Researcher: The target is a fibronectin type III-like domain protein from Mycobacterium, and the binder is an 85-residue minibinder.

Target sequence: MTGGDTVTASFSVVNTGDRYGSDIAQLYLTTVPGAQRLRLLGFQRVDLEPGQVVRVSIAADPRLLGGYDGRAGCWRITAGRYAVAVGASAVALTLAAEVELAGRAFGR

Starting binder: NNSRNGRRFLQLLIANSRTIGVAQIGPDGSVIGMVQRVIRSREEFEEFLEEAEEEFEDVSEEEFEKIKEILEELFEELEEALEEQ

This is the structural model for those sequences.
Amino acid sequence: MTGGDTVTASFSVVNTGDRYGSDIAQLYLTTVPGAQRLRLLGFQRVDLEPGQVVRVSIAADPRLLGGYDGRAGCWRITAGRYAVAVGASAVALTLAAEVELAGRAFGR
Amino acid sequence: NNSRNGRRFLQLLIANSRTIGVAQIGPDGSVIGMVQRVIRSREEFEEFLEEAEEEFEDVSEEEFEKIKEILEELFEELEEALEEQ
Repeated sequence: MTGGDTVTASFSVVNTGDRYGSDIAQLYLTTVPGAQRLRLLGFQRVDLEPGQVVRVSIAADPRLLGGYDGRAGCWRITAGRYAVAVGASAVALTLAAEVELAGRAFGR
Repeated sequence: NNSRNGRRFLQLLIANSRTIGVAQIGPDGSVIGMVQRVIRSREEFEEFLEEAEEEFEDVSEEEFEKIKEILEELFEELEEALEEQ
């Protein structure tokens, strides 16, 4: 539960089949406070031999969690409940999680 | 065409939300099954493991034991993170 600056998802991919395979693990933002959203936060290509386990960690660029506040001249993450999901594409999302963020302003 | 399992990927998610899950992915990228839970205790983790074993009945005992080892490591990581709060 460290970090505090952004959303990080960690997961393992296991090839339980009998062939070499590749996949692209994608992390999407699906909920921001008060609204549904569909925004790619990051991705990682994985290549797996049969029986192989690969650990994937995707940290979102915090600018993607919020937006630029032109009046204040900074990036802003609104406090509240967010949701993210992992999958092979925006239409094949699987595991999902909710995270509460405290909110912050940063960088110009 | 007598492939026993085809290509499958299981994905495990743990995030700042105390969520652990596992999904079985078919060779074409489709989701065959998944179980996920918000885990707040060892007891809830054990219930999650029982659910996963039932959901993935096509997975051999040997394969599922490997998945359980990975899930146990994730649960230990989650417990450590909670203690640092």

Where do they meet?

Modeller: Along the target's strands, around T94 to V99 and at V53 and R55. The structures and binding effects we discuss are all computed, not measured. Each variant changes the best binder so far, the template.

Researcher: What does N to Q at position 16 do to the binder's affinity?

Modeller: It raises predicted affinity, and this variant becomes the template. N16, in a binder loop, rests against target V99. Glutamine keeps that contact and adds hydrogen bonds to the backbone of target T6 and T8, probably because its extra methylene lets the amide reach them. Binder F9 and I70 also gain contact with target V14.

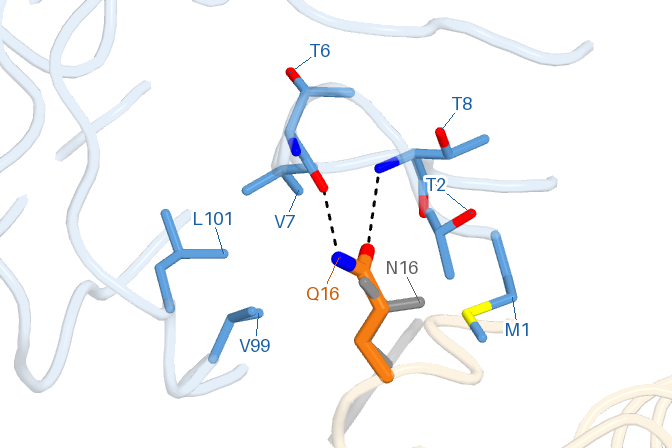
N to Q at position 16, with the old side chain gray, the new one orange, and target residues including T6, T8 and V99 blue. In every panel, a dashed line is a polar contact in that particular model; the text counts only contacts that most of the models share.

Researcher: How does R to L at position 7 stack up against the template?

Modeller: Behind it on predicted binding. The backbone of binder R7, in a loop, hydrogen-bonds to target T16 and G17. Leucine loses those bonds and leans on target N15 instead. Binder R8 gains contact with target T16 but loses its salt bridge to target D23, and binder E63 loses its hydrogen bond to T16. The loop seems to shift at the expense of polar contacts.

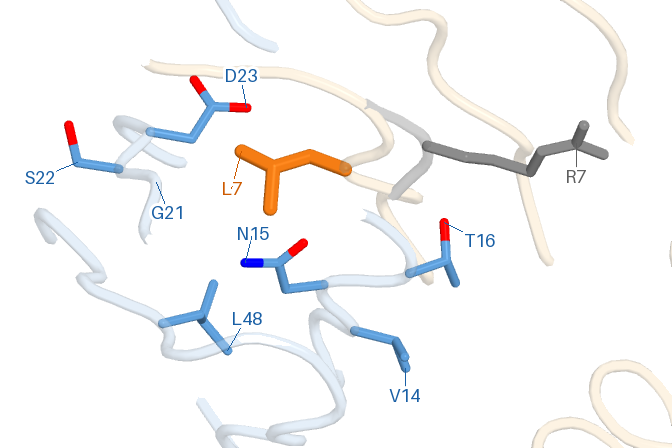
R to L at position 7, beside target N15, T16 and D23.

Researcher: True or false: F to Q at position 9, with L to F at position 13, would outperform the template.

Modeller: False, it is predicted to underperform. Both sit in the binder's first strand and keep their backbone bonds to target V14 and S10, respectively. Q9 loses the side-chain contact with V14, while F13 adds one with S10. Binder L12 also parts from target F11, and binder Q16 from target T8 and V99. This variant cannot separate the two changes' effects.

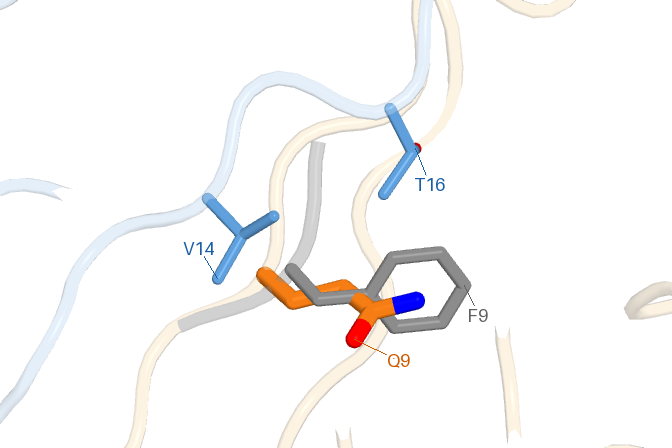
F to Q at position 9, beside target V14 and T16.

Researcher: Could Q to M at position 11 cost the binder some of its grip?

Modeller: No, the modelled grip tightens, and M11 joins the template. Both residues pair through their backbone with target S12 and lie against it, but methionine also reaches target V14 from the first strand. A flexible nonpolar side chain plausibly suits that valine better than an amide does. Binder Q36 also picks up contact with target L95.

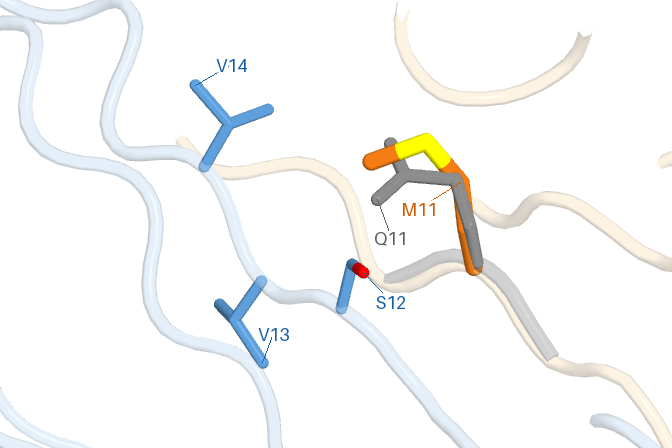
Q to M at position 11, beside target S12, V13 and V14.

Researcher: Should F to W at position 9 be avoided?

Modeller: Not necessarily; it is predicted to be neutral, so the template keeps F9. Tryptophan retains the backbone bond to target V14 and the contact with target T16. Both it and binder I70 lose side-chain contact with V14, while binder S17 gains target V99. A larger aromatic ring apparently fits without adding anything.

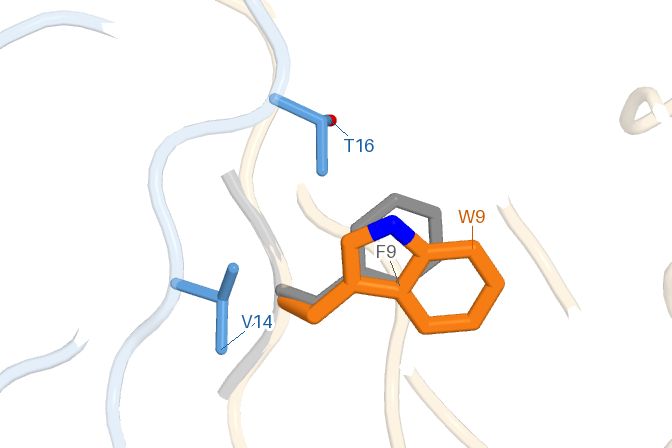
F to W at position 9, beside target V14 and T16.

Researcher: Is it true that E to D at position 77 would leave binding unaffected?

Modeller: Yes, essentially unaffected in the prediction, and E77 stays. From the binder's second helix, either acid forms a salt bridge with target R55, so the shorter side chain seems to have enough reach.

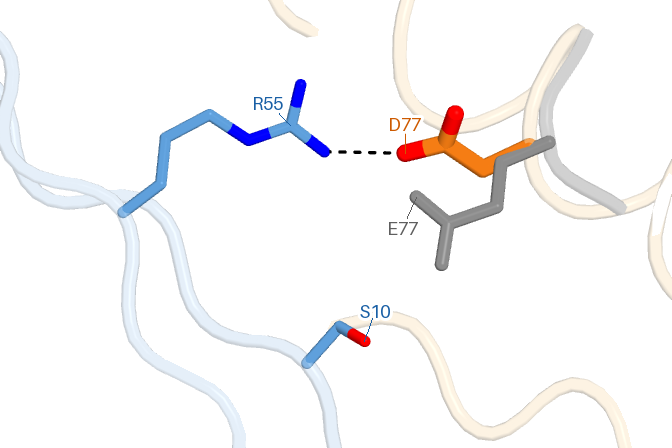
E to D at position 77, with target S10 and R55.

Researcher: What does V to K at position 31 do to affinity?

Modeller: Nothing meaningful; computed affinity holds steady, and V31 stays. This binder loop position touches target T94 either way, though binder M34 loses its own contact with T94. Lysine's hydrocarbon stem may stand in for valine.

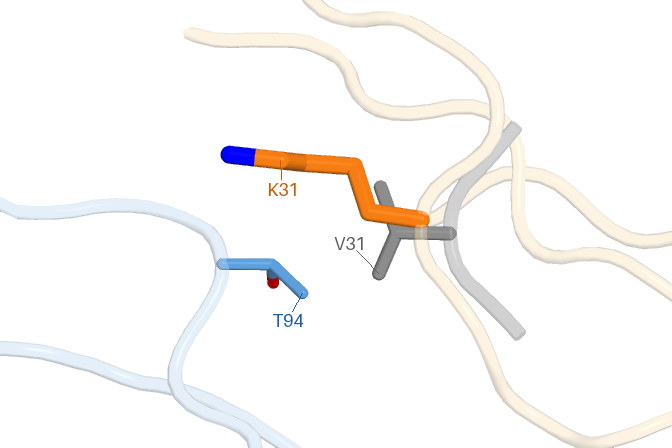
V to K at position 31, beside target T94.

Researcher: How does R to H at position 7 compare with the template?

Modeller: Roughly level in predicted binding, so R7 remains. Unlike leucine, histidine preserves the backbone hydrogen bonds to target T16 and G17. Since histidine is mostly uncharged at neutral pH, this suggests that the loop's shape matters more than arginine's charge.

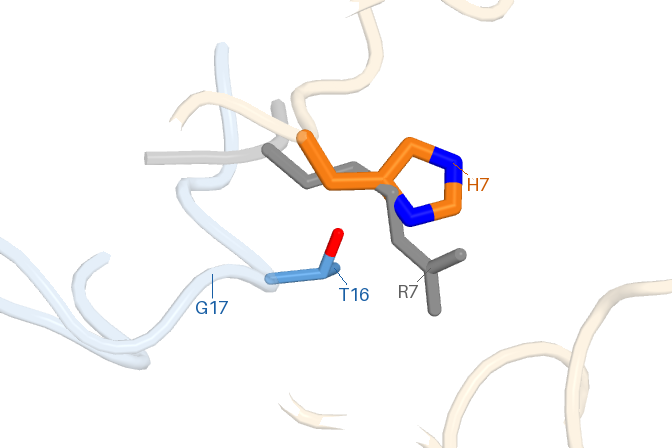
R to H at position 7, beside target T16 and G17.

Researcher: True or false: R to E at position 8 would bind better than the template.

Modeller: False, the two are predicted to tie, and R8 stays. In the binder's first strand, R8 forms a salt bridge with target D23. Glutamate puts a like charge beside D23 and adds contact with target V13, while binder Q36 loses its packing against target L95 and A96. The contacts don't readily explain the tie, but the salt bridge appears dispensable.

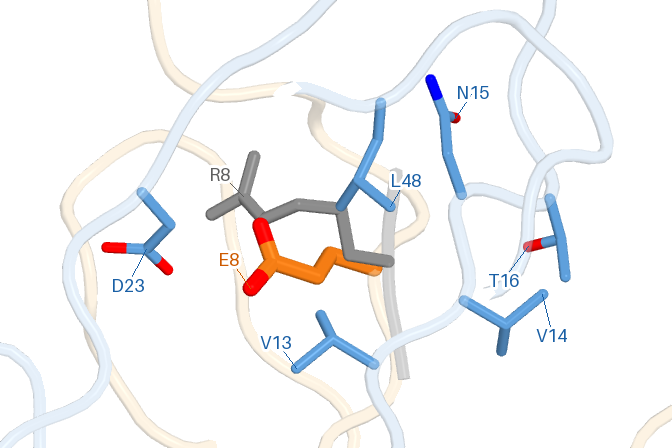
R to E at position 8, near target V13 and D23.

Researcher: Could V to T at position 38, with A to V at position 52, loosen the grip?

Modeller: No, the predicted grip stays as before, and neither is kept. Position 38 lies in the binder's third strand and position 52 in its first helix. Neither has a lasting contact with the target before or after, which probably explains the tie.

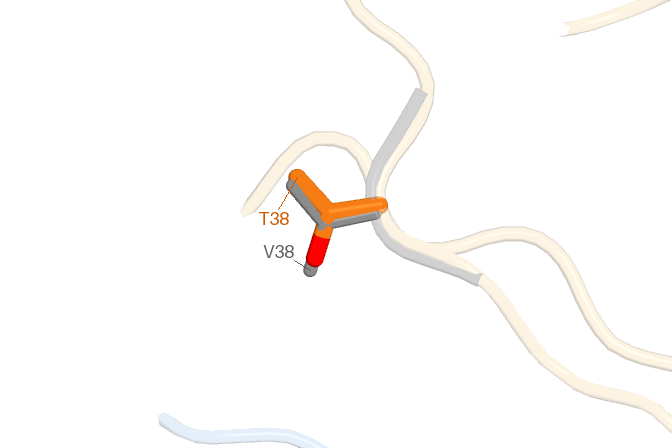
V to T at position 38, with no target residue close enough to draw.

Researcher: Should N to Y at position 5 be avoided?

Modeller: Not necessarily; the computed effect is neutral, and N5 remains. In this binder loop, asparagine lies against target G21, whereas tyrosine meets target R19. One contact may simply replace the other.

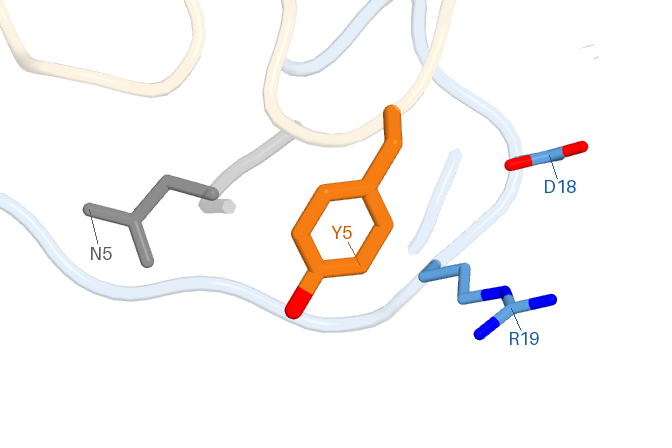
N to Y at position 5, near target D18 and R19, with the old binder laid onto the new pose.

Researcher: Would V to A at position 22 leave binding unaffected?

Modeller: Yes, predicted binding is about the same, and V22 stays. Either residue, in the binder's second strand, only grazes target L95, so trimming the side chain presumably gives up little. Elsewhere, binder S17 gains contact with target V99 and binder Q36 loses target L95.

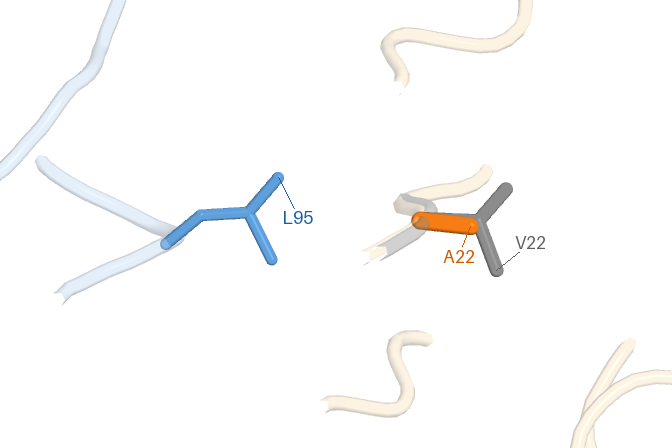
V to A at position 22, near target L95.

Researcher: What does R to K at position 8 do to affinity?

Modeller: Expected affinity holds steady, so the template is unchanged. Lysine keeps the salt bridge to target D23 and adds contacts with target V13 and L48, while binder S17 gains target V99. With arginine, lysine and glutamate all level, charge here seems to count for little.

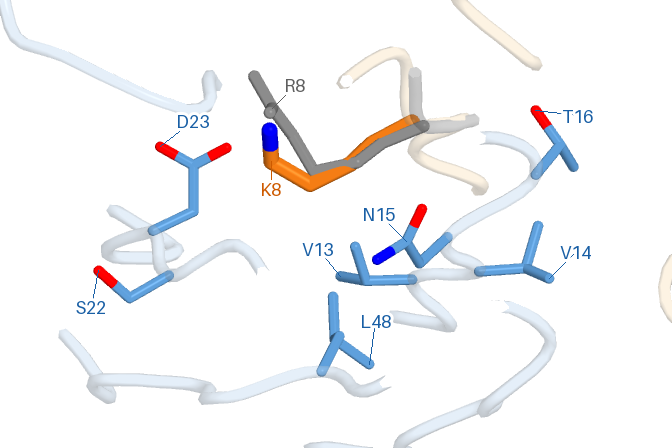
R to K at position 8, near target V13, D23 and L48.

Researcher: How does F to Q at position 9, on its own, stack up against the template?

Modeller: Far behind it in the prediction. Binder F9 pairs with the backbone of target V14 and covers both V14 and T16. With glutamine, no reliable bound arrangement emerges, so there are no new contacts to read. Given tryptophan's tie, a large aromatic side chain likely helps seat this strand. The earlier variant combining Q9 with F13 fell less, but it also came from a different template, so we cannot credit F13.

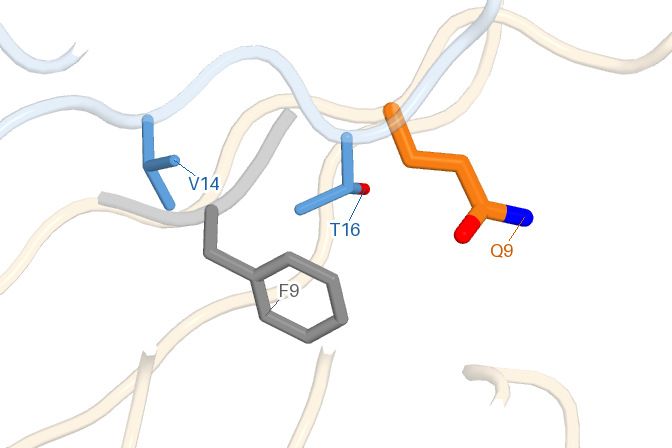
F to Q at position 9, near target V14 and T16, with the variant laid onto the earlier design's pose.

Researcher: True or false: L to P at position 13 would outperform the template.

Modeller: False, it is predicted to underperform by a wide margin. Binder L13 shares a backbone hydrogen bond with target S10, and the proline variant cannot be placed on the target with confidence. Proline lacks an amide hydrogen and constrains the backbone, so it probably disrupts the strand pairing.

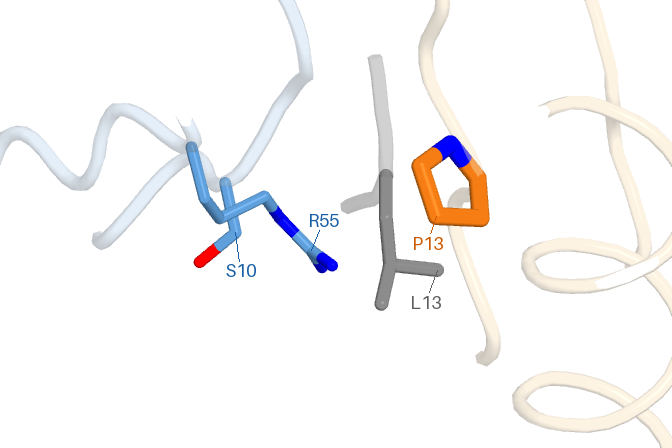
L to P at position 13, with target S10 and R55.

Researcher: Could N to Q at position 2, with S to Q at position 17, cost the binder some grip?

Modeller: Yes, the modelled grip loosens greatly. Both are binder loop positions. N2 hydrogen-bonds to target R19, whereas Q2 finds no stable partner. S17 only brushes target A97, E98 and V99, while the bulkier Q17 presses against E98 and V99. Meanwhile binder I14 loses target A9, and binder Q16 loses target T8 and V99. Q17 may displace its neighbours, but either change could be responsible.

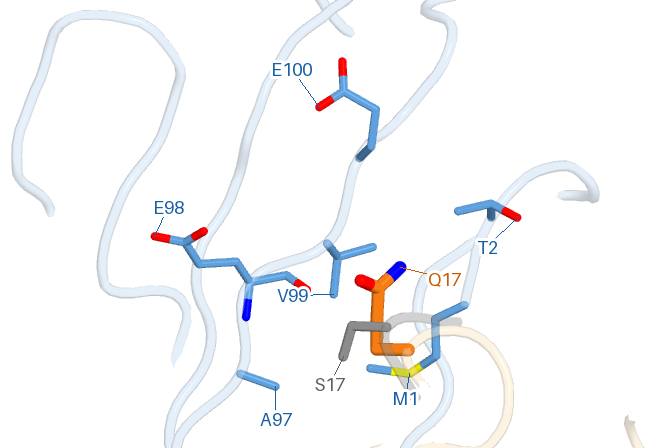
S to Q at position 17, near target A97, E98 and V99.

Researcher: Should I to V at position 14, with Q to L at position 36, be avoided?

Modeller: No, the pair boosts predicted binding, and both enter the template. In the binder's first strand, V14 touches target A9 and A97, just as isoleucine does. In its third strand, Q36 lies against target L95 and A96 and hydrogen-bonds to the A96 backbone, whereas leucine hardly reaches either. Binder L12 gains target A96, and binder M11 loses target V14. These contacts don't clearly explain the gain, and neither change can be credited alone.

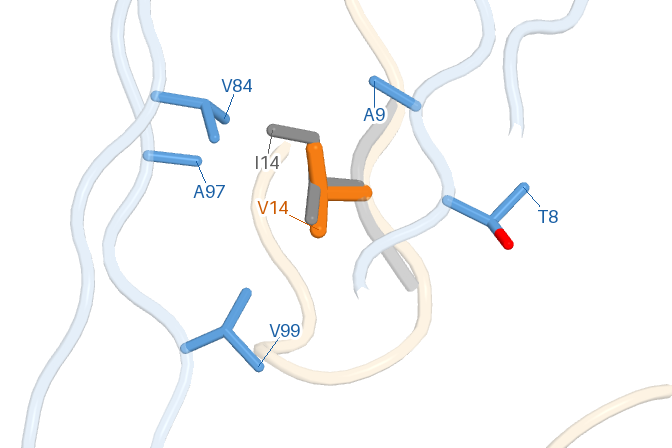
I to V at position 14, near target A9 and A97.

Researcher: Is it true that V to D at position 14 would leave binding unaffected?

Modeller: No, predicted binding drops sharply, so valine stays. Binder V14 nestles against target A9 and A97, and with aspartate there is no trustworthy model of the complex. Burying a charge against two alanines would strip away its water without supplying a partner, which is the likely penalty.

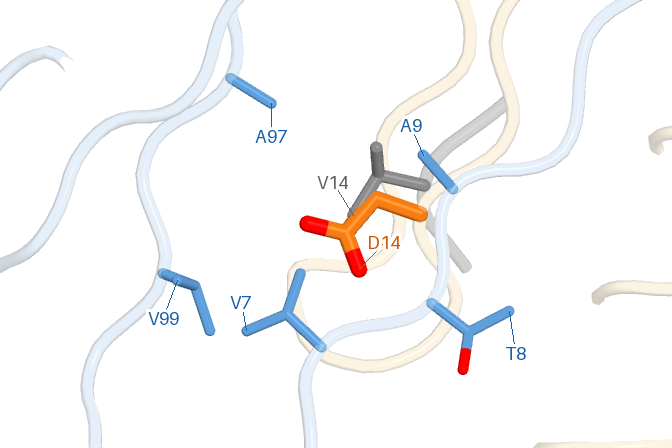
V to D at position 14, with target A9, A97 and V99.

Researcher: Which design is best overall?

Modeller: The one carrying N to Q at position 16, Q to M at position 11, I to V at position 14 and Q to L at position 36. It is predicted to bind far better than the start, with a confidently modelled interface.

Final binder: NNSRNGRRFLMLLVAQSRTIGVAQIGPDGSVIGMVLRVIRSREEFEEFLEEAEEEFEDVSEEEFEKIKEILEELFEELEEALEEQ

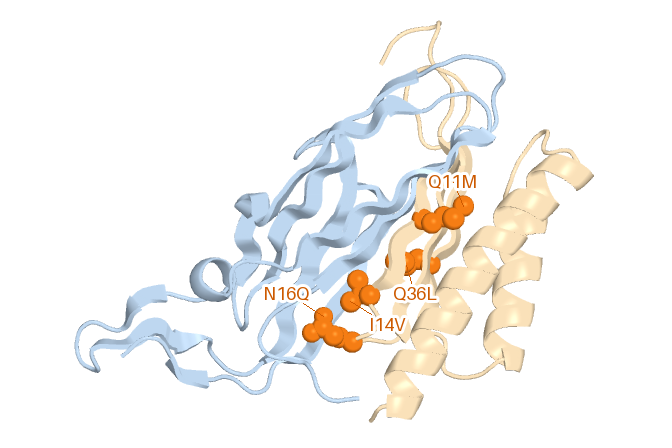
The whole final complex, with the target pale blue, the binder pale orange, and side chains that differ from the start as orange spheres.

Researcher: What does this target want from a binder?

Modeller: The predictions favor a strand whose positions 9, 11 and 13 pair with the backbone of target V14, S12 and S10. On the binder, they favor an aromatic residue at 9, methionine over glutamine at 11, a branched nonpolar residue at 14, and glutamine at 16 to reach target T6 and T8. Valine at 14 and leucine at 36 are supported as a pair. Arginine or histidine at 7 preserves the neighbouring loop's backbone bonds.

Binder L10, L12, A23 and M34 cover target L95, and either acid at 77 meets target R55. Positions 5, 8, 22, 31, 38 and 52 tolerate the changes tried. The predictions argue against leucine at 7 and, more strongly, against glutamine at 9, proline at 13, aspartate at 14, and glutamines at 2 and 17 together.